Designing a minibinder against a Fictibacillus HPr domain-containing protein

A protein surface that mixes exposed hydrocarbon with hydroxyl groups and charges poses a chemical problem: a binder must cover the greasy parts without leaving polar groups stripped of water and unpartnered. The site considered here, on an HPr domain-containing protein from Fictibacillus, is such a surface.

The target sequence, possibly one domain of the protein, is: MKTICSKSISLTQGASTFTIQKMTDLAHSLQAFQSNVFLCKNGITLQAKKLSGLVSFFLTLRKGESFLLITEGADAQPAIDQVMKYFSLPQATV

The starting design is a helical minibinder of 89 residues: SKELEKALKKIREIADIAHGNVATAYEIKKRGGLEEAKRLARIWLADAAREISKLIEELKSEEDKEFVKEVKTNVLLIMGGKYVYVLSQ

In silico complex, binder last:
């Protein structure tokens, strides 16, 4: 069954620790899912499985901004859960 | 690569400046200058594009150039979307 899941995410901490390596790791972990993973803001949609899209999105994201996370596919729920782990866990800012 | 990381850091700085320009365009729109805000938005997006293009030219690796070209396209789309959002309010 094909499913669409979504969640609004707000980065109140200013995810300044999202390095290229962390974004590479996230994009890599998402390859295990069949679902598309989209980052949406201001009418623009980028594919999170594509490293260039993921990097671009976070380079332009300001502290306190929100965006919409969308997953689409047979494993959309576990895919969105995996992404939410990256945003739900505290990250060292130092 | 370290050259790629330096380029991305500079693009972050360009994006920070672009966010300030979006805020300025919004202030101009609020004061009744919608057409002026639109004109400036187009100029400022072109400025950002030229700055990123200079960074692409400085990269040595064709793989890095290709990656940053994709980043350029995405960043300009994202910043353009922010202009559309604030000027439509």
């Amino acid at each position: 069954m094909k499913t669409i899941c979504s969640k609004s995410i707000s980065l109140t901490q200013g995810a300044s620790t999202f390095t290229i390596q962390k974004m590479t790791d996230l994009a890599h972990s998402l390859q295990a899912f069949q679902s598309n993973v989209f980052l949406c803001k201001n009418g623009i949609t980028l594919q999170a499985k594509k490293l260039s899209g993921l990097v671009s999105f976070f380079l332009t994201l300001r502290k306190g901004e929100s965006f919409l996370l969308i997953t689409e596919g047979a494993d959309a729920q576990p895919a969105i859960d995996q992404v939410m782990k990256y945003f739900s866990l505290p990250q060292a800012t130092v | 690569s370290k050259e790629l990381e330096k380029a991305l850091k500079k693009i972050r700085e360009i994006a920070d400046i672009a966010h300030g320009n979006v805020a300025t365009a919004y202030e101009i729109k609020k004061r009744g200058g919608l057409e002026e805000a639109k004109r400036l938005a187009r100029i400022w997006l072109a400025d950002a594009a030229r700055e990123i293009s200079k960074l692409i030219e400085e990269l040595k690796s064709e793989e890095d150039k290709e990656f940053v070209k994709e980043v350029k396209t995405n960043v300009l789309l994202i910043m353009g979307g922010k202009y559309v959002y604030v000027l439509s309010q």

All structures and binding effects described here are predicted, not measured. Each step makes substitutions in the template, the best binder so far, and is compared with it.

Step 1 combines H19Q in the binder's first helix with F67M in its third, and the variant is predicted to bind much more weakly. H19 hydrogen-bonds to the backbone of target T60 and rests against target T60 and R62, whereas glutamine keeps only the R62 contact. Methionine meets target L51, S52 and V55, as phenylalanine does. Either the missing hydrogen bond or the loss of a rigid ring could be responsible.

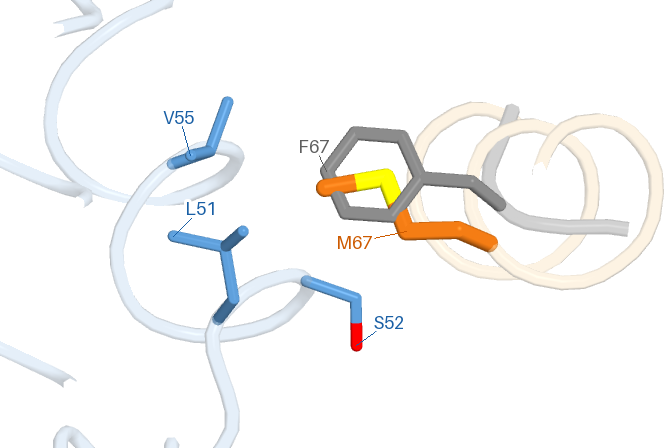
F67M beside target L51, S52 and V55, with the old side chain gray, the new one orange and target residues blue. The close-ups each come from a single predicted structure, whose polar contacts are dashed; a bond that most other predictions lack is treated as absent in the text.

Step 2, N74Y in the third helix, is computed to be favorable. Asparagine touches target L46 and S56 and hydrogen-bonds to the serine. Tyrosine gives up that bond but keeps both neighbors and also reaches target K50, S52 and G53. Glycine and serine leave room for a broad ring, and the wider coverage plausibly outweighs the lost bond. Y74 enters the template.

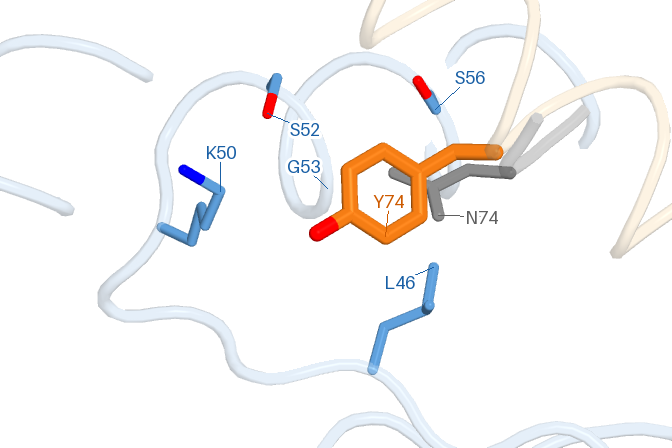
N74Y with target L46, K50, S52, G53 and S56.

Step 3 pairs V75I with L77R, both in the third helix, and is expected to reduce affinity greatly. Isoleucine retains valine's contacts with target S56 and T60. Arginine trades leucine's nonpolar contact with target I44 for a hydrogen bond to the backbone of target T45, and elsewhere binder I11 loses touch with target L59. Poorer hydrophobic packing or crowding at position 75 may explain the result.

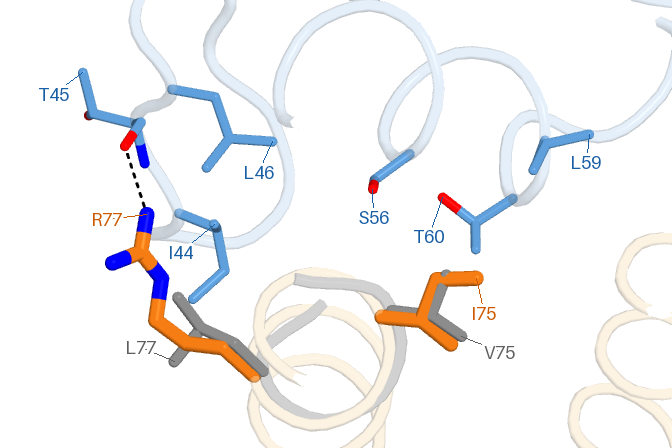
V75I and L77R with target I44, T45, S56, L59 and T60.

In step 4, D47E and Y74N together are computed to be strongly unfavorable. Binder position 47, in the second helix, makes no lasting target contact with either side chain. The returning asparagine recovers its hydrogen bond to target S56 but abandons the rest of tyrosine's patch. Given step 2, the reversion is the likelier cause.

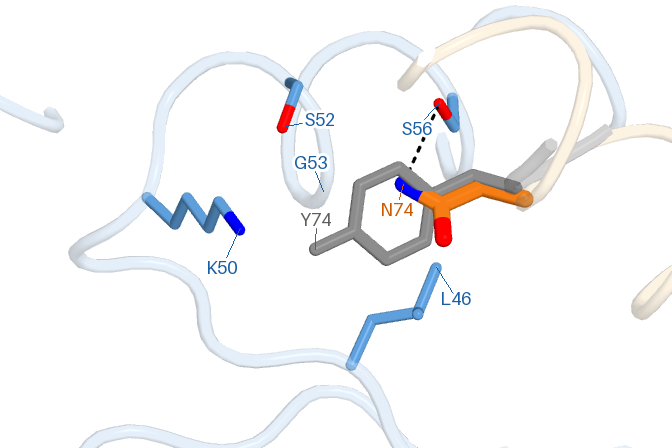
Y74N with target L46, K50, S52, G53 and S56.

Step 5 introduces H19N and D64V, which are expected to enhance affinity. Asparagine no longer nestles against target T60, but it preserves the hydrogen bond to that residue's backbone and the contact with target R62. Binder position 64, in the third helix, has no persistent target contact before or after. The contacts do not explain the gain, and neither substitution can be credited alone. Both join Y74 in the template.

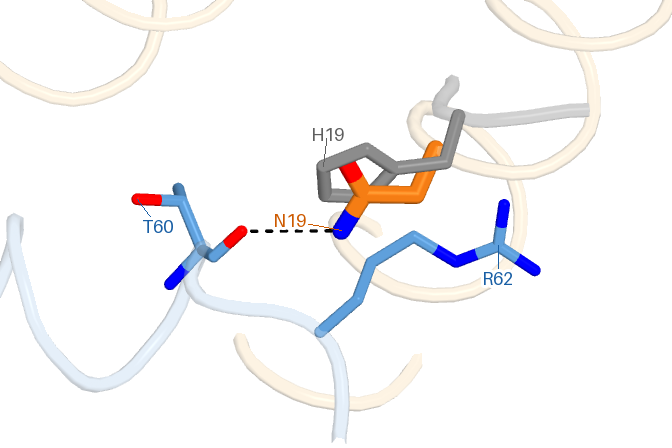
H19N with target T60 and R62.

Step 6, D47R, leaves predicted affinity about the same. Neither side chain engages the target steadily, which may be why even a charge reversal is tolerated here. The template keeps D47.

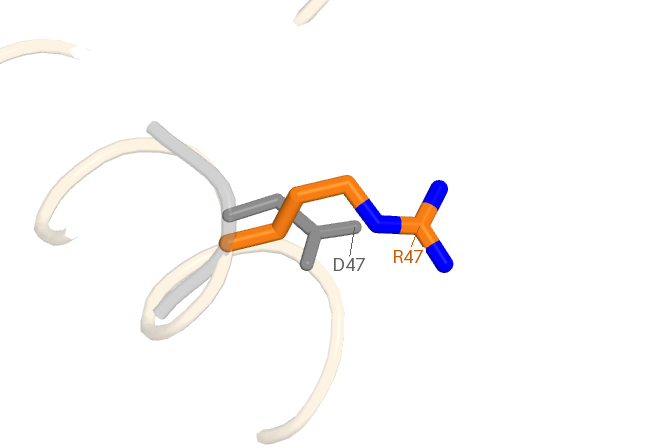
D47R, with no target residue near enough to draw.

With M79R in the third helix, the step 7 variant is predicted to bind more weakly. Arginine keeps methionine's contact with target T60 and adds a hydrogen bond to its backbone, but binder N19 loses its own bond there. Binder A15 also parts from target T60, and binder L8 replaces I11 against target L59. The new bond seems to come at the expense of the first helix's fit.

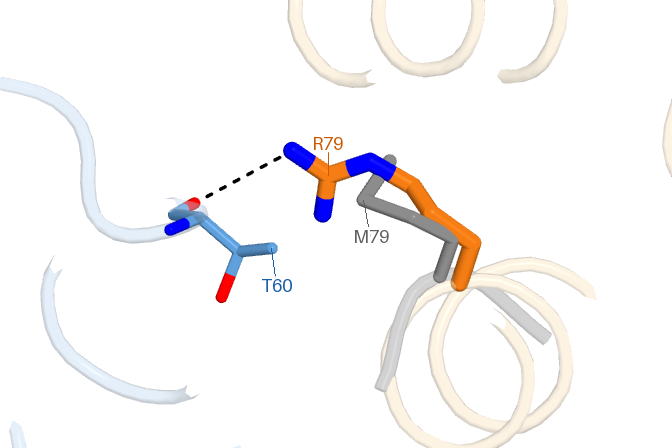
M79R with target T60.

Step 8, L77M, is computed to be roughly neutral. Methionine lies against target I44 just as leucine does, suggesting that either medium-sized nonpolar side chain can cover it. The template retains L77.

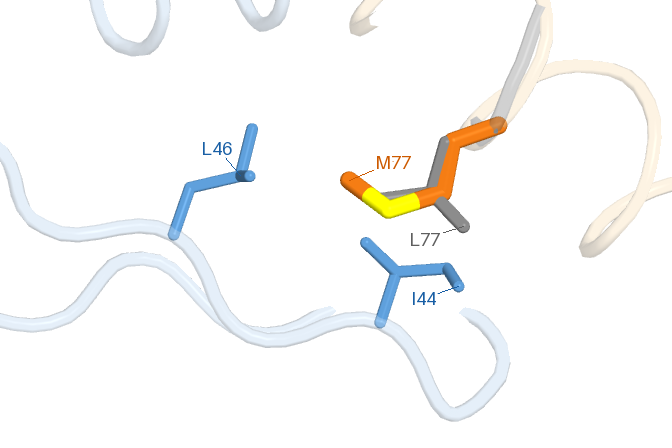
L77M with target I44 and L46.

Step 9 makes I11F in the first helix and is expected to reduce affinity sharply. Both side chains touch target L59, but with phenylalanine present, binder A15 loses contact with target T60. The larger ring may prop the helix away from the target, so matching nonpolar chemistry does not guarantee a fit.

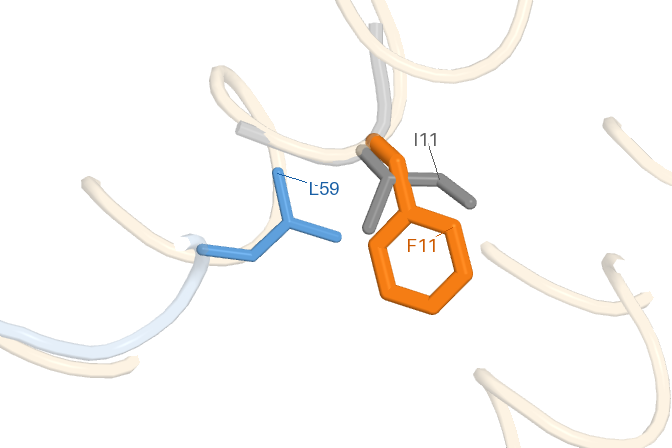
I11F with target L59.

Step 10, M79L, brings little change in predicted binding. Methionine touches target T60, while leucine finds no steady partner, so that contact appears to contribute little. By inference, the penalty in step 7 comes more from adding arginine than from removing methionine. M79 stays in the template.

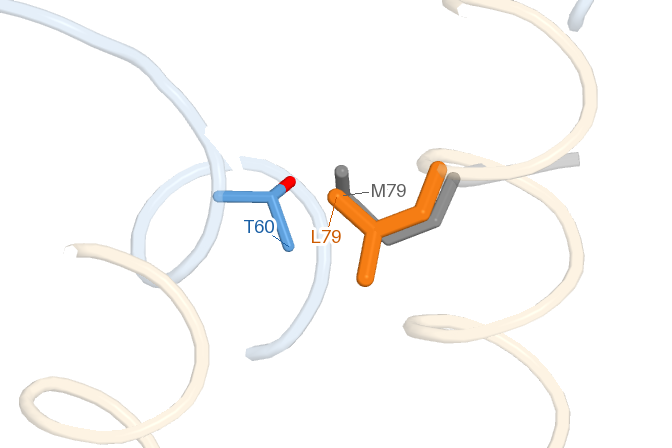
M79L with target T60.

Step 11 combines F67H and K82Q, toward opposite ends of the third helix, and is computed to be highly unfavorable. In the template, F67 covers target L51 and S52, while K82 forms a salt bridge with target E65 and a hydrogen bond to the backbone of target T60. The variant cannot be placed reliably, so its contacts are unknown. A more polar ring beside leucine and the removal of a positive charge could each contribute.

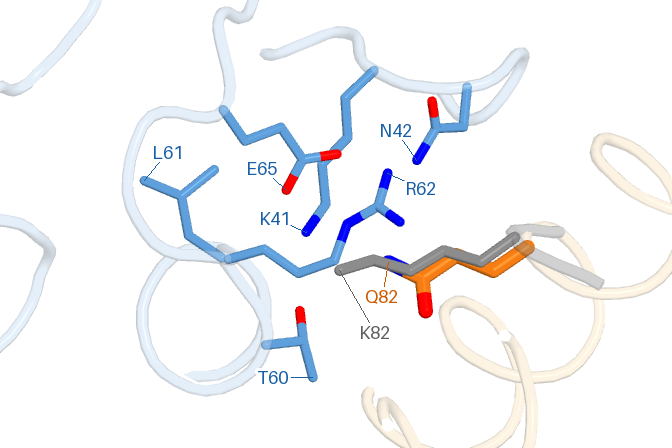
K82Q with target N42, T60, R62 and E65 among its surroundings.

In step 12, V71Y in the third helix gives a binder predicted to bind far more weakly. Valine sits against target S52, and its backbone hydrogen-bonds to target S56. No dependable bound arrangement emerges for tyrosine. The helix probably approaches too closely here to admit the ring that suits position 74.

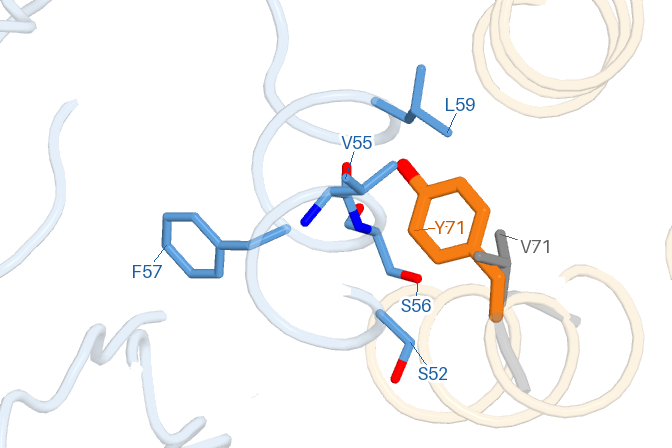
V71Y laid onto the template's pose, with target S52, V55, S56, F57 and L59.

Step 13, Y74N with L77R, is expected to reduce affinity. Asparagine touches target L46 and hydrogen-bonds to target S56, but leaves target K50, S52 and G53. Arginine again exchanges target I44 for the backbone of target T45. Both substitutions swap packing for a hydrogen bond, which may repay little because polar groups must first give up their bonds to water.

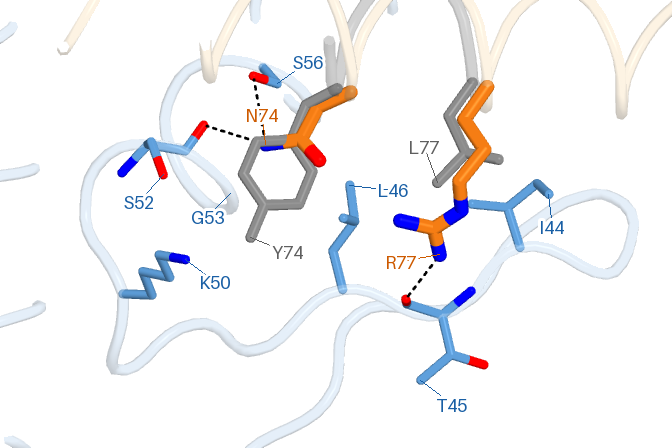
Y74N and L77R with target I44, T45, L46, K50, S52, G53 and S56.

Step 14 pairs A23V in the first helix with E70S in the third, and computed affinity is essentially unchanged. Alanine and valine both only graze target R62. Serine loses glutamate's salt bridge to target K50 and its packing against target S52, yet still hydrogen-bonds to S52. The salt bridge thus looks dispensable, unless valine compensates. Neither substitution is kept.

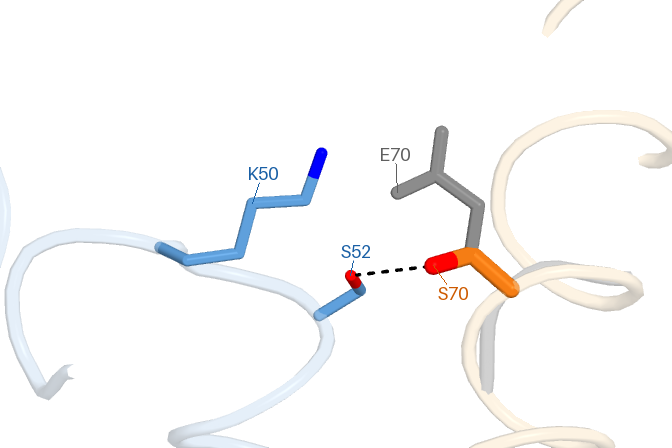
E70S with target K50 and S52.

Step 15, R12L with V71N, is computed to be very unfavorable. In the template, R12 of the first helix leans on target L59, and V71 meets target S52. The variant's placement is too uncertain to assign contacts. Burying a polar amide at position 71 could be costly, but the loss of arginine may matter as well.

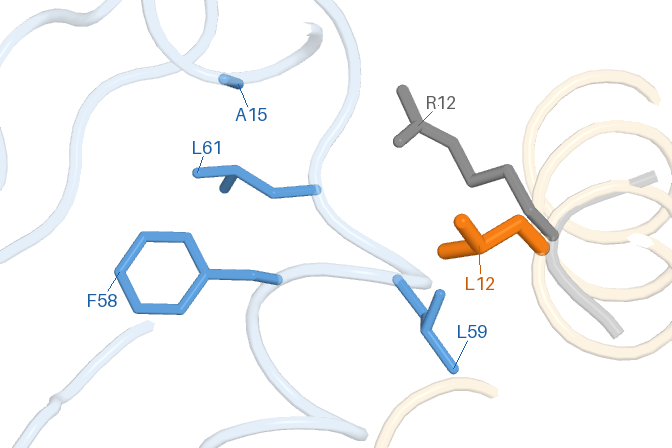
R12L laid onto the template's pose, with target A15, F58, L59 and L61.

Carrying Y74N and L77A, the step 16 variant is predicted to bind much more weakly. Asparagine regains the hydrogen bond to target S56 but covers only that residue and target L46, while alanine scarcely reaches target I44. Shrinking both side chains probably leaves too much of this nonpolar patch uncovered.

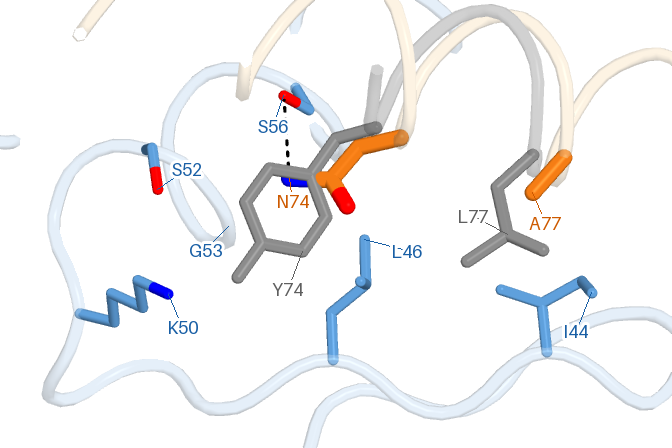
Y74N and L77A with target I44, L46, K50, S52, G53 and S56.

The best design overall is the template from step 5, carrying H19N, D64V and N74Y. It is predicted to bind far more tightly than the starting design, and its interface is modelled with confidence.

Its sequence is: SKELEKALKKIREIADIANGNVATAYEIKKRGGLEEAKRLARIWLADAAREISKLIEELKSEEVKEFVKEVKTYVLLIMGGKYVYVLSQ

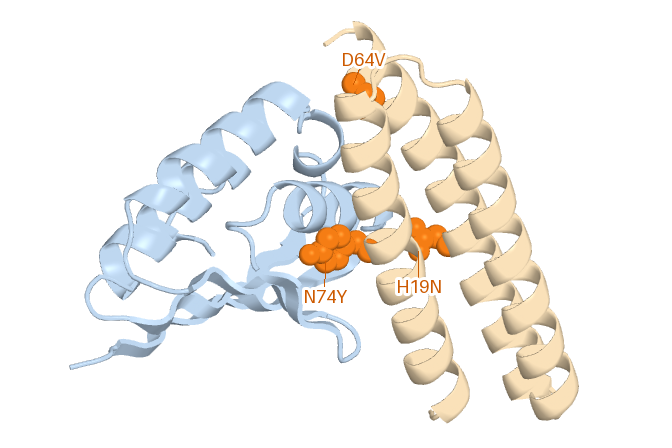
The whole final complex, with the target pale blue, the binder pale orange and the side chains changed by H19N, D64V and N74Y as orange spheres.

The predictions favor a binder whose third helix covers the target from I44 and L46 across S52 and S56 to T60. The clearest preference is for tyrosine over asparagine at binder position 74. Around it, they favor a compact valine at 71 and leucine or methionine at 77, with V75 and I78 completing the packing. F67 against target L51 and K82 opposite target E65 appear worth keeping, although neither is tested alone.

On the first helix, the favored design sets L8 against target I20 and V55, I11 and R12 against target L59, and a short hydrogen-bonding side chain at 19 beside the backbone of target T60. Binder positions 23, 47 and 70 seem more forgiving. The predictions discourage aromatic bulk at 11 and 71, arginine at 79 and, less certainly, arginine or alanine at 77. Above all, they disfavor gaining a hydrogen bond at the cost of established packing.